# Fitting a nanobody to a purine NTP pyrophosphatase

A surface that mixes charged side chains with greasy ones poses an awkward problem. A binder has to shield the hydrophobic groups from water without stranding a charge, and do so across both helices and loops. Our example is a non-canonical purine NTP pyrophosphatase of the RdgB/HAM1 family, from the Microgenomates group.

The target sequence: MRKVLFGTTNLNKVKEASEILGVDVGSVNFEIDEVQSLDPVIVATKKSRAYFEKTKRAVFVEDVSLSFDQLNGLPGTYINDFAKAIGNQGLIKCIGKNGARGAEAKVTIVYKDKAIEKIFVGRVKGIIAKKEKGSNGFGWDSIFIPEGSKKTFAQMSLTEKNKYSMRAIAFKKFHNWLKKK

The starting nanobody: QVKLEESGGGLVQAGGSLRLSCAASERTFSRYDVAWFRQAPGAEREFVAVIRGSDGRTYYADSVKGRFTISRDNAKVTVYLQMNNLKREDTAVYFCAVLKRLASGGNVKSRFYWGQGTQVTVSS

Here is the predicted structure of the unmutated complex.
Amino acid sequence: MRKVLFGTTNLNKVKEASEILGVDVGSVNFEIDEVQSLDPVIVATKKSRAYFEKTKRAVFVEDVSLSFDQLNGLPGTYINDFAKAIGNQGLIKCIGKNGARGAEAKVTIVYKDKAIEKIFVGRVKGIIAKKEKGSNGFGWDSIFIPEGSKKTFAQMSLTEKNKYSMRAIAFKKFHNWLKKK
Amino acid sequence: QVKLEESGGGLVQAGGSLRLSCAASERTFSRYDVAWFRQAPGAEREFVAVIRGSDGRTYYADSVKGRFTISRDNAKVTVYLQMNNLKREDTAVYFCAVLKRLASGGNVKSRFYWGQGTQVTVSS
């Protein structure tokens, strides 16, 4: 079975991707030039090209964004950088007590090989919780409540999370395309 | 490495104004996103404002919108935070930070380069 490389060091992402794709997903990690953009397609596209140039193999990468309505789309693609700087509690505080709590989680996957570049996007609307809840998952899962649920991602099993998850949506599209390729 | 120097802090009466400066030693500073954060005694660090290097767009925490303005002067290699109508809750050490994000495994990593901070004290 042909191996596809995921440009990430995050083993949770590799596990989720392997489960959704139903194939063995290898991982690769290189230090590449910094990409600064609020557009996750631009970020993911530049990452995939850099990883392809270093490996000369079929690769895919993802970019994750979490956009707050109150902050006019921030943190956006900077979500992980903000979380490291101020924590999930600090992210909640960015909205304040009376702010609009609407948010959108988005995953952009870019596949790149010698011949083609293909983009897959998954989006889910939701709200930012007033406090952290749950211990499952990773990252900002404890602060995001997807539309259609009263639970944060961190209060869900992986199976339940994948019914809502922007990552599951994007990888399902990627899987369907990859099967027909 | 980027060295950052904040200045412009001090003691000011409520309702007053201060302008903080964040100067860098590196000319590529004009290309980076630069953010201000603050930390009050005994509190966790919080986001204040950011200016994007790529297009100059600015974003503010709700608590400072309409009162604070972040701007950039590329000729002076400096980012400013103009703080108007200051309130007692604005009392904090203010830090500028250059946000550099390494894409290598970097979905959960950030590399902020921090200044040493400048104290702002707002009195009644």

All structures and binding changes here are computed, with none measured in the lab. Numbering is sequential along each chain rather than by an antibody scheme. Each variant is built on the best design so far, called the baseline.

## 1. L102F/S110L

In the binder's CDR3, Leu102 grazes the target's Ile32, and Ser110 its Asp81 and Lys84. Does enlarging both reduce affinity?

Yes, predicted affinity falls sharply, and no reliable pose emerges. The loop may lack room for the extra bulk, though either substitution could be responsible.

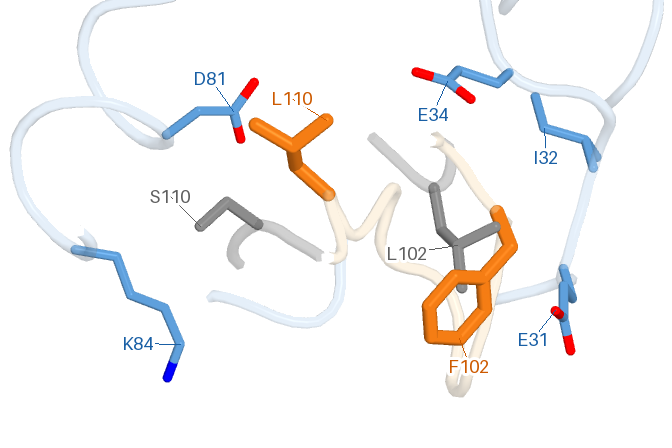
L102F/S110L near the target's Ile32, Asp81 and Lys84, with old side chains in gray, new ones in orange and target residues in blue. Only one of the repeated predictions is pictured each time, with dashes for its possible hydrogen bonds; the text goes by what most predictions agree on, which may be fewer bonds.

## 2. L99T/S104D

CDR3's Leu99 rests against the target's Tyr78 and Asp81 while its backbone hydrogen-bonds to Gln36. The binder's Ser104 hydrogen-bonds to the target's Asn29. Is this variant an improvement or a regression?

A large predicted regression, with no trustworthy pose. Threonine may be too short and polar to cover the tyrosine ring, although the new charge at 104 could also hurt.

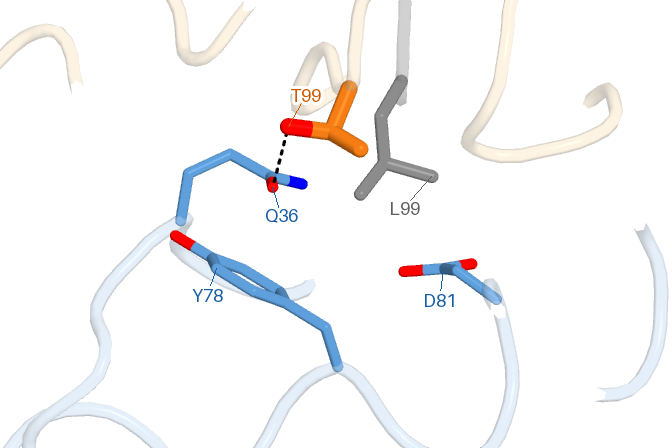
L99T beside the target's Gln36, Tyr78 and Asp81.

## 3. L99D/R101H

This variant again replaces Leu99, which covers the target's Tyr78, along with CDR3's Arg101, which leans on the target's Glu34. Would it bind any differently?

Yes, far more weakly in the model, which cannot place it with confidence. Aspartate would bring a negative charge near the target's Asp81. Both polar replacements at 99 accompany a collapse, suggesting that the position needs hydrophobic bulk.

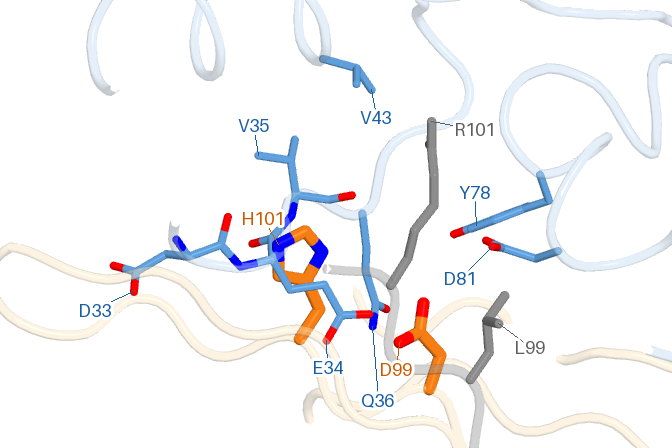
L99D/R101H overlaid on the baseline pose, near the target's Glu34, Gln36, Tyr78 and Asp81.

## 4. R101P/L102Y

The binder's Arg101 lies against the target's Glu34, and neighboring Leu102 brushes the target's Ile32. If we were ordering this variant, should we expect better or worse binding?

Worse; predicted binding drops. The pose shifts, leaving Pro101 skimming the target's Val35, Gln36 and Ser37, and Tyr102 skimming Glu34. Elsewhere, the binder's Tyr59 reaches the target's Leu71 and its Phe112 reaches Phe82, apparently without compensating. Proline may constrain the loop unhelpfully.

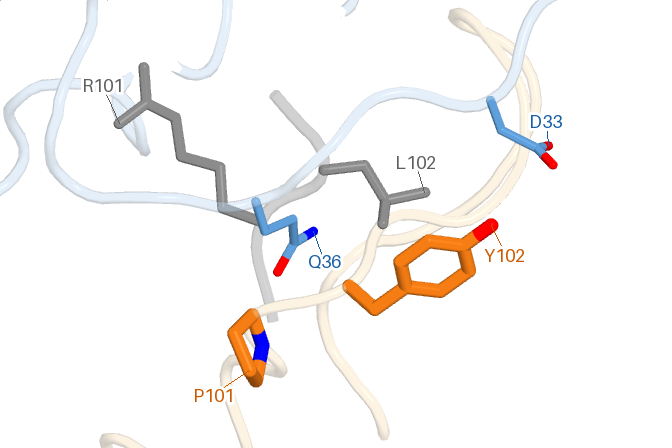
R101P/L102Y with the target's Asp33 and Gln36.

## 5. R52H/A103L

CDR2's Arg52 contacts the target's Leu38, and CDR3's Ala103 its Lys47. Is it true that replacing them would impair recognition?

True, according to the prediction. Yet His52 keeps the target's Leu38 and adds Tyr78, Leu103 meets its Ile32, and the binder's Arg101 forms a salt bridge with Glu34. These contacts don't explain the loss.

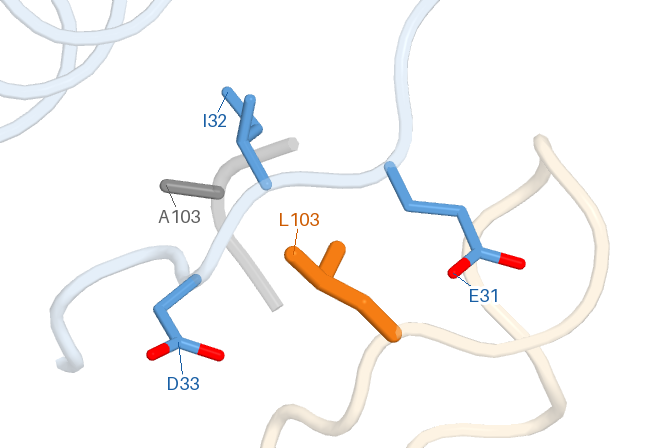
A103L beside the target's Glu31, Ile32 and Asp33.

## 6. A103P/S104A

The binder's Ala103 sits against the target's Lys47, and Ser104 hydrogen-bonds to the target's Asn29. Does this pair reduce affinity?

No, predicted affinity seems steady, so the baseline stays. Pro103 settles on the target's Ile32, Asp33 and Glu34, while Ala104 takes over Lys47. The Leu71 and Phe82 contacts reappear, and the binder's Tyr59 hydrogen-bonds to the target's Asn72. The serine's hydrogen bond looks replaceable.

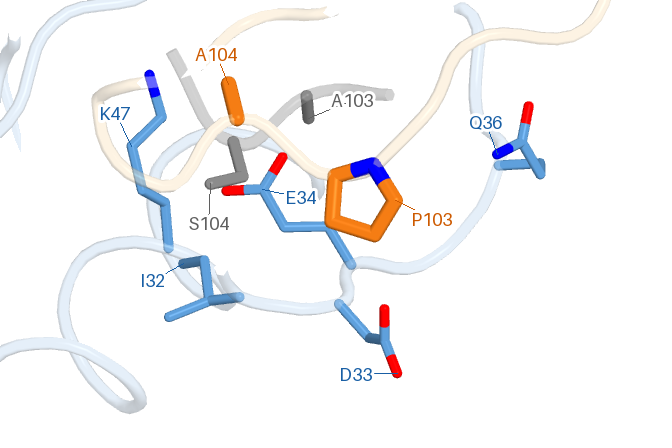
A103P/S104A among the target's Ile32, Asp33, Glu34 and Lys47.

## 7. R101L/V108T

In CDR3, Arg101 rests on the target's Glu34, while Val108 has no consistent contact. Improvement or regression?

A predicted improvement, and both substitutions enter the baseline. Leu101 nestles against the target's Leu38, Asp39, Pro40 and Tyr78, a largely nonpolar patch that plausibly suits leucine. Thr108 makes no lasting contact, though it could influence loop shape. The Leu71 and Phe82 contacts return too, but having appeared in variants 4 and 6, they are unlikely to explain the gain alone.

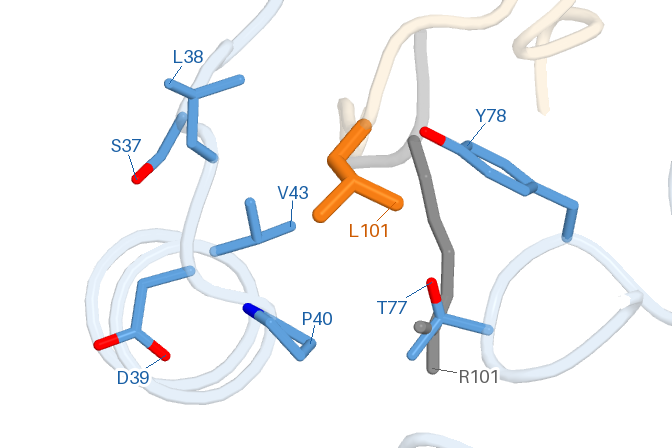
R101L beside the target's Leu38, Asp39, Pro40 and Tyr78.

## 8. Y32T/Y59T

CDR1's Tyr32 hydrogen-bonds to the target's Gln36 and touches Leu38. CDR2's Tyr59 covers the target's Leu71, Asn72 and Leu74 and hydrogen-bonds to Asn72. Would two threonines change binding?

Yes, the model expects stronger binding, and both are carried forward. Thr32 loses steady contact, while Thr59 keeps both leucines and the hydrogen bond.

The pose shifts, perhaps because smaller side chains let the nanobody reseat. Its Glu46 forms a salt bridge with the target's Lys93, its Arg57 meets Asn72, and its Asp62 pairs backbone to backbone with Cys94. The binder's Arg111 gives up a backbone hydrogen bond to the target's Asp81.

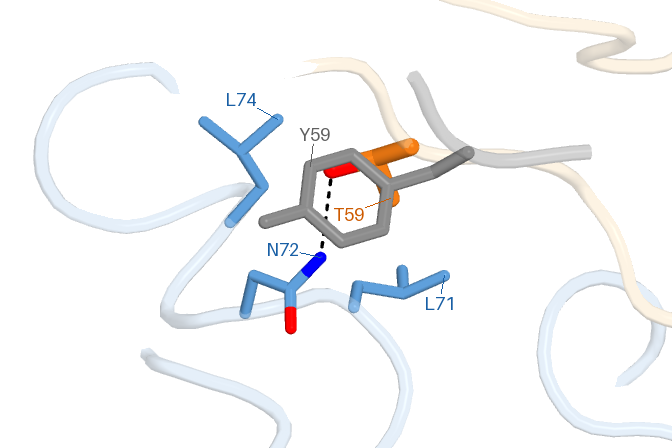
Y59T with the target's Leu71, Asn72 and Leu74.

## 9. R57T/N107Y

CDR2's Arg57 now hydrogen-bonds to the target's Asn72, and CDR3's Asn107 has a backbone hydrogen bond to its Lys84. Would this variant be a better or worse one to order?

Worse; computed binding declines. Thr57 makes no steady contact, probably lacking arginine's reach. Tyr107 lies on the target's Glu31 and Ile32 and hydrogen-bonds to Lys54 instead. Either lost interaction could matter.

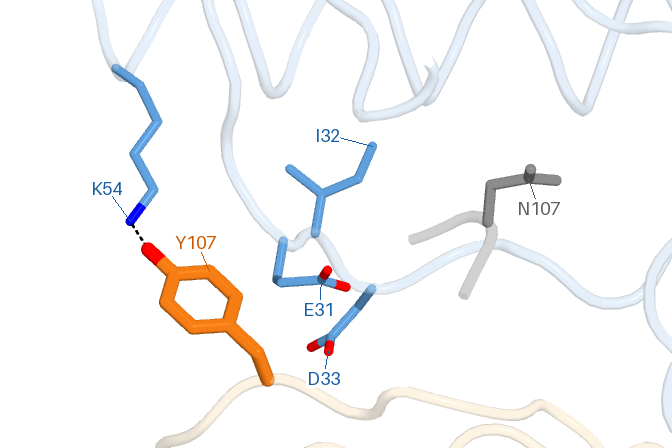
N107Y near the target's Glu31, Ile32 and Lys54.

## 10. K100R/G105D

In CDR3, Lys100 only brushes the target's Gln36, and Gly105 its Glu31 and Ile32. Is it fair to say these substitutions impair recognition?

No, predicted recognition holds steady, and the baseline is retained. Arg100 grazes the same glutamine, and Asp105 finds no regular partner. Both positions seem peripheral.

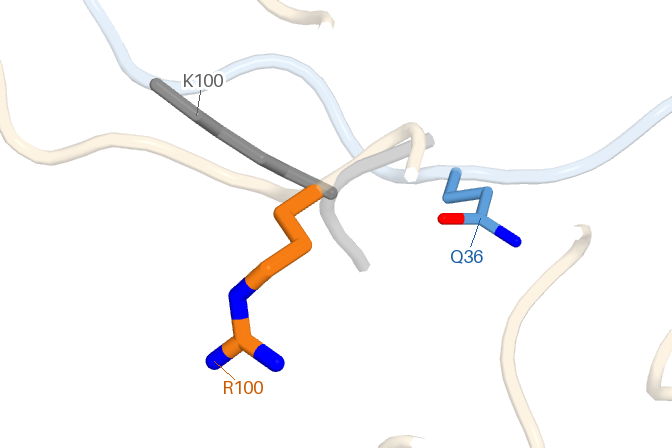
K100R next to the target's Gln36.

## 11. D33P/S110Y

CDR1's Asp33 presses against the target's Tyr78 and hydrogen-bonds to it. CDR3's Ser110 has no stable contact. Does the pair reduce affinity?

Yes, predicted affinity plunges, and no dependable pose remains. Proline's side chain cannot accept a hydrogen bond from tyrosine. However, both larger residues tried at 110 accompany a collapse, so crowding there is also plausible.

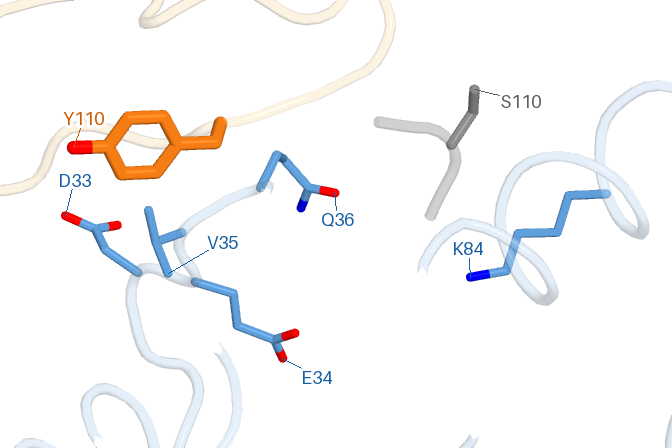
S110Y overlaid on the baseline pose, near the target's Glu34, Gln36 and Lys84.

## 12. L101Y/K109D

In the current pose, the binder's Leu101 pairs backbone to backbone with the target's Gln36, and Lys109 has a backbone hydrogen bond to the target's Lys84. Is this a step forward or back?

A step back in predicted binding. Tyr101 lies along the target's Glu34, Val35 and Gln36 without that backbone bond, Asp109 disengages, and the binder's Leu99 loses Gln36. Side chains can evidently alter backbone contacts, probably by reshaping the loop.

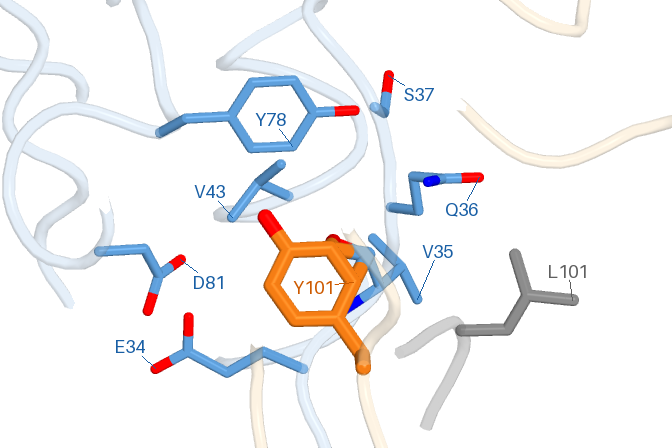
L101Y alongside the target's Glu34, Val35 and Gln36.

## 13. D33Q/L101N

The binder's Asp33 hydrogen-bonds to the target's Tyr78, and Leu101 to the target's Gln36 backbone. Would two amide side chains bind any differently?

Yes, more weakly, by the model's estimate. Gln33 still touches the target's Tyr78 but trades that hydrogen bond for a backbone one to Gln36. Asn101 only skims the target's Asp33 through Gln36. The binder's Arg111 regains its backbone bond to Asp81, while its Thr59 loses the bond to Asn72. Polarity alone seems insufficient to preserve the network.

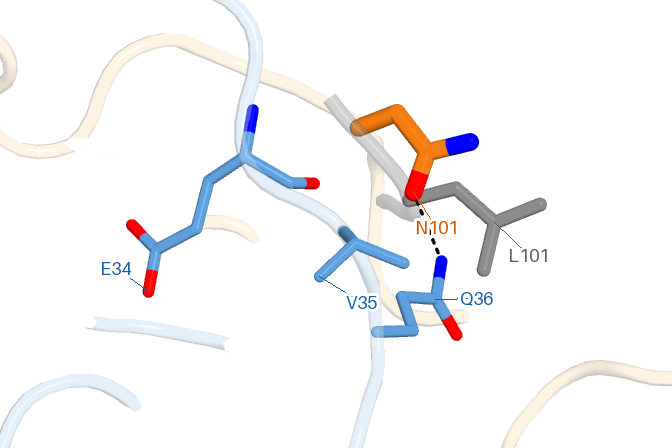
L101N near the target's Glu34, Val35 and Gln36.

## 14. K109R/F112R

CDR3's Lys109 has its backbone bond to the target's Lys84, and Phe112 sits on the target's Asp81, Phe82 and Ala85. Should we expect better or worse from two arginines?

Much worse; predicted binding drops steeply. Arg109 just grazes the target's Glu31, and Arg112 has no steady contact. The pose shifts, losing the bonds to the target's Lys93, Asn72 and Cys94, although the binder's Leu99 reaches Phe82 and its Lys100 reaches Gln36 and Asp81. The likeliest cause is replacing an aromatic ring with a charge on a largely hydrophobic helix face.

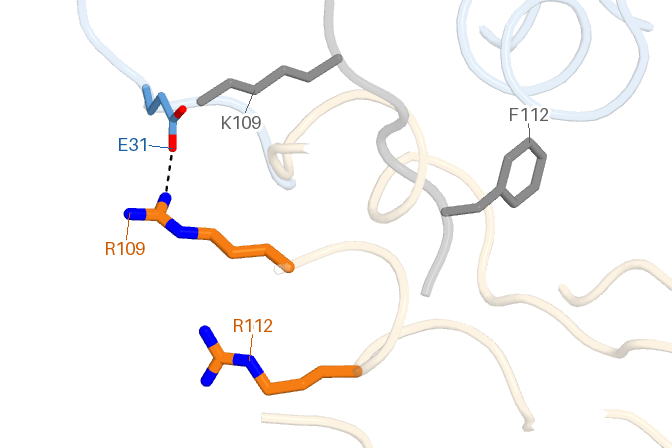
K109R/F112R with the target's Glu31.

## 15. R52T/N107E

The binder's Arg52 touches the target's Leu38, and Asn107 has its backbone bond to the target's Lys84. Is it true that this pair would impair recognition?

Not true; modelled recognition is about the same, so the baseline stands. Glu107 forms salt bridges with the target's Lys13 and Lys47 and hydrogen-bonds to Thr8, and the binder's Arg45 meets Ile86. Thr52 disengages, and the binder's Arg57 loses its packing against the target's Asn72. Gains and losses may cancel, since exposed salt bridges often add little.

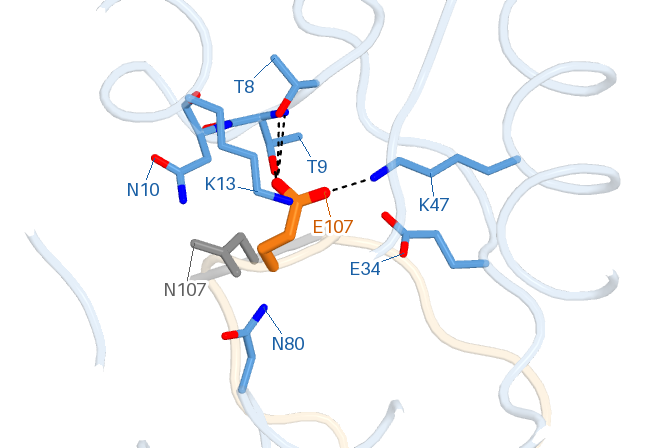
N107E among the target's Thr8, Lys13 and Lys47.

## What this target wants

The best design is variant 8, carrying Y32T/Y59T/R101L/V108T. It is predicted to bind far better than the start, with a confidently modelled interface.

Its sequence: QVKLEESGGGLVQAGGSLRLSCAASERTFSRTDVAWFRQAPGAEREFVAVIRGSDGRTTYADSVKGRFTISRDNAKVTVYLQMNNLKREDTAVYFCAVLKLLASGGNTKSRFYWGQGTQVTVSS

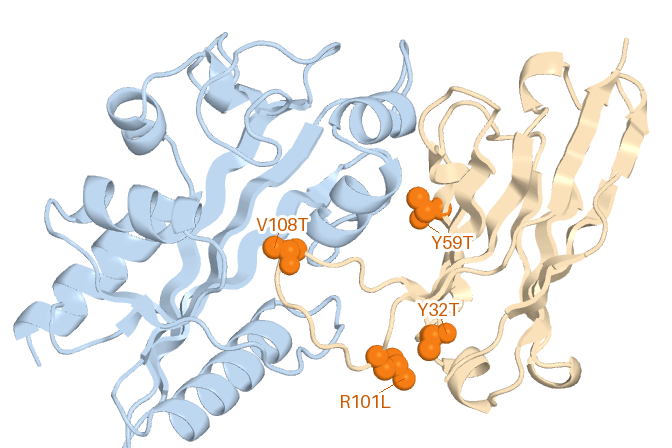
The final complex, with the target in pale blue, the binder in pale orange and the substituted side chains as orange spheres.

Because substitutions come in pairs, individual preferences are inferences. The predictions favor hydrophobic cover for the target's Tyr78 to Ile86 stretch, supplied by the binder's Leu99 and Phe112 and its framework Phe37, Phe47 and Trp114. They favor aspartate at binder position 33 to hydrogen-bond with the target's Tyr78, and leucine at 101, whose backbone pairs with the target's Gln36.

Around that core, they favor threonine over tyrosine at binder positions 32 and 59, taken together. In the resulting pose, the binder's Arg57 and Thr59 hold the target's Asn72, its Glu46 meets Lys93, its Asp62 meets Cys94, and its Arg111 forms salt bridges with Glu34 and Asp81.

They disfavor polar residues at binder position 99, arginine at 112, bulk at 110, aromatics at 102, and changes that disturb CDR3's backbone bonds. Extra contacts alone do not reliably improve predicted binding.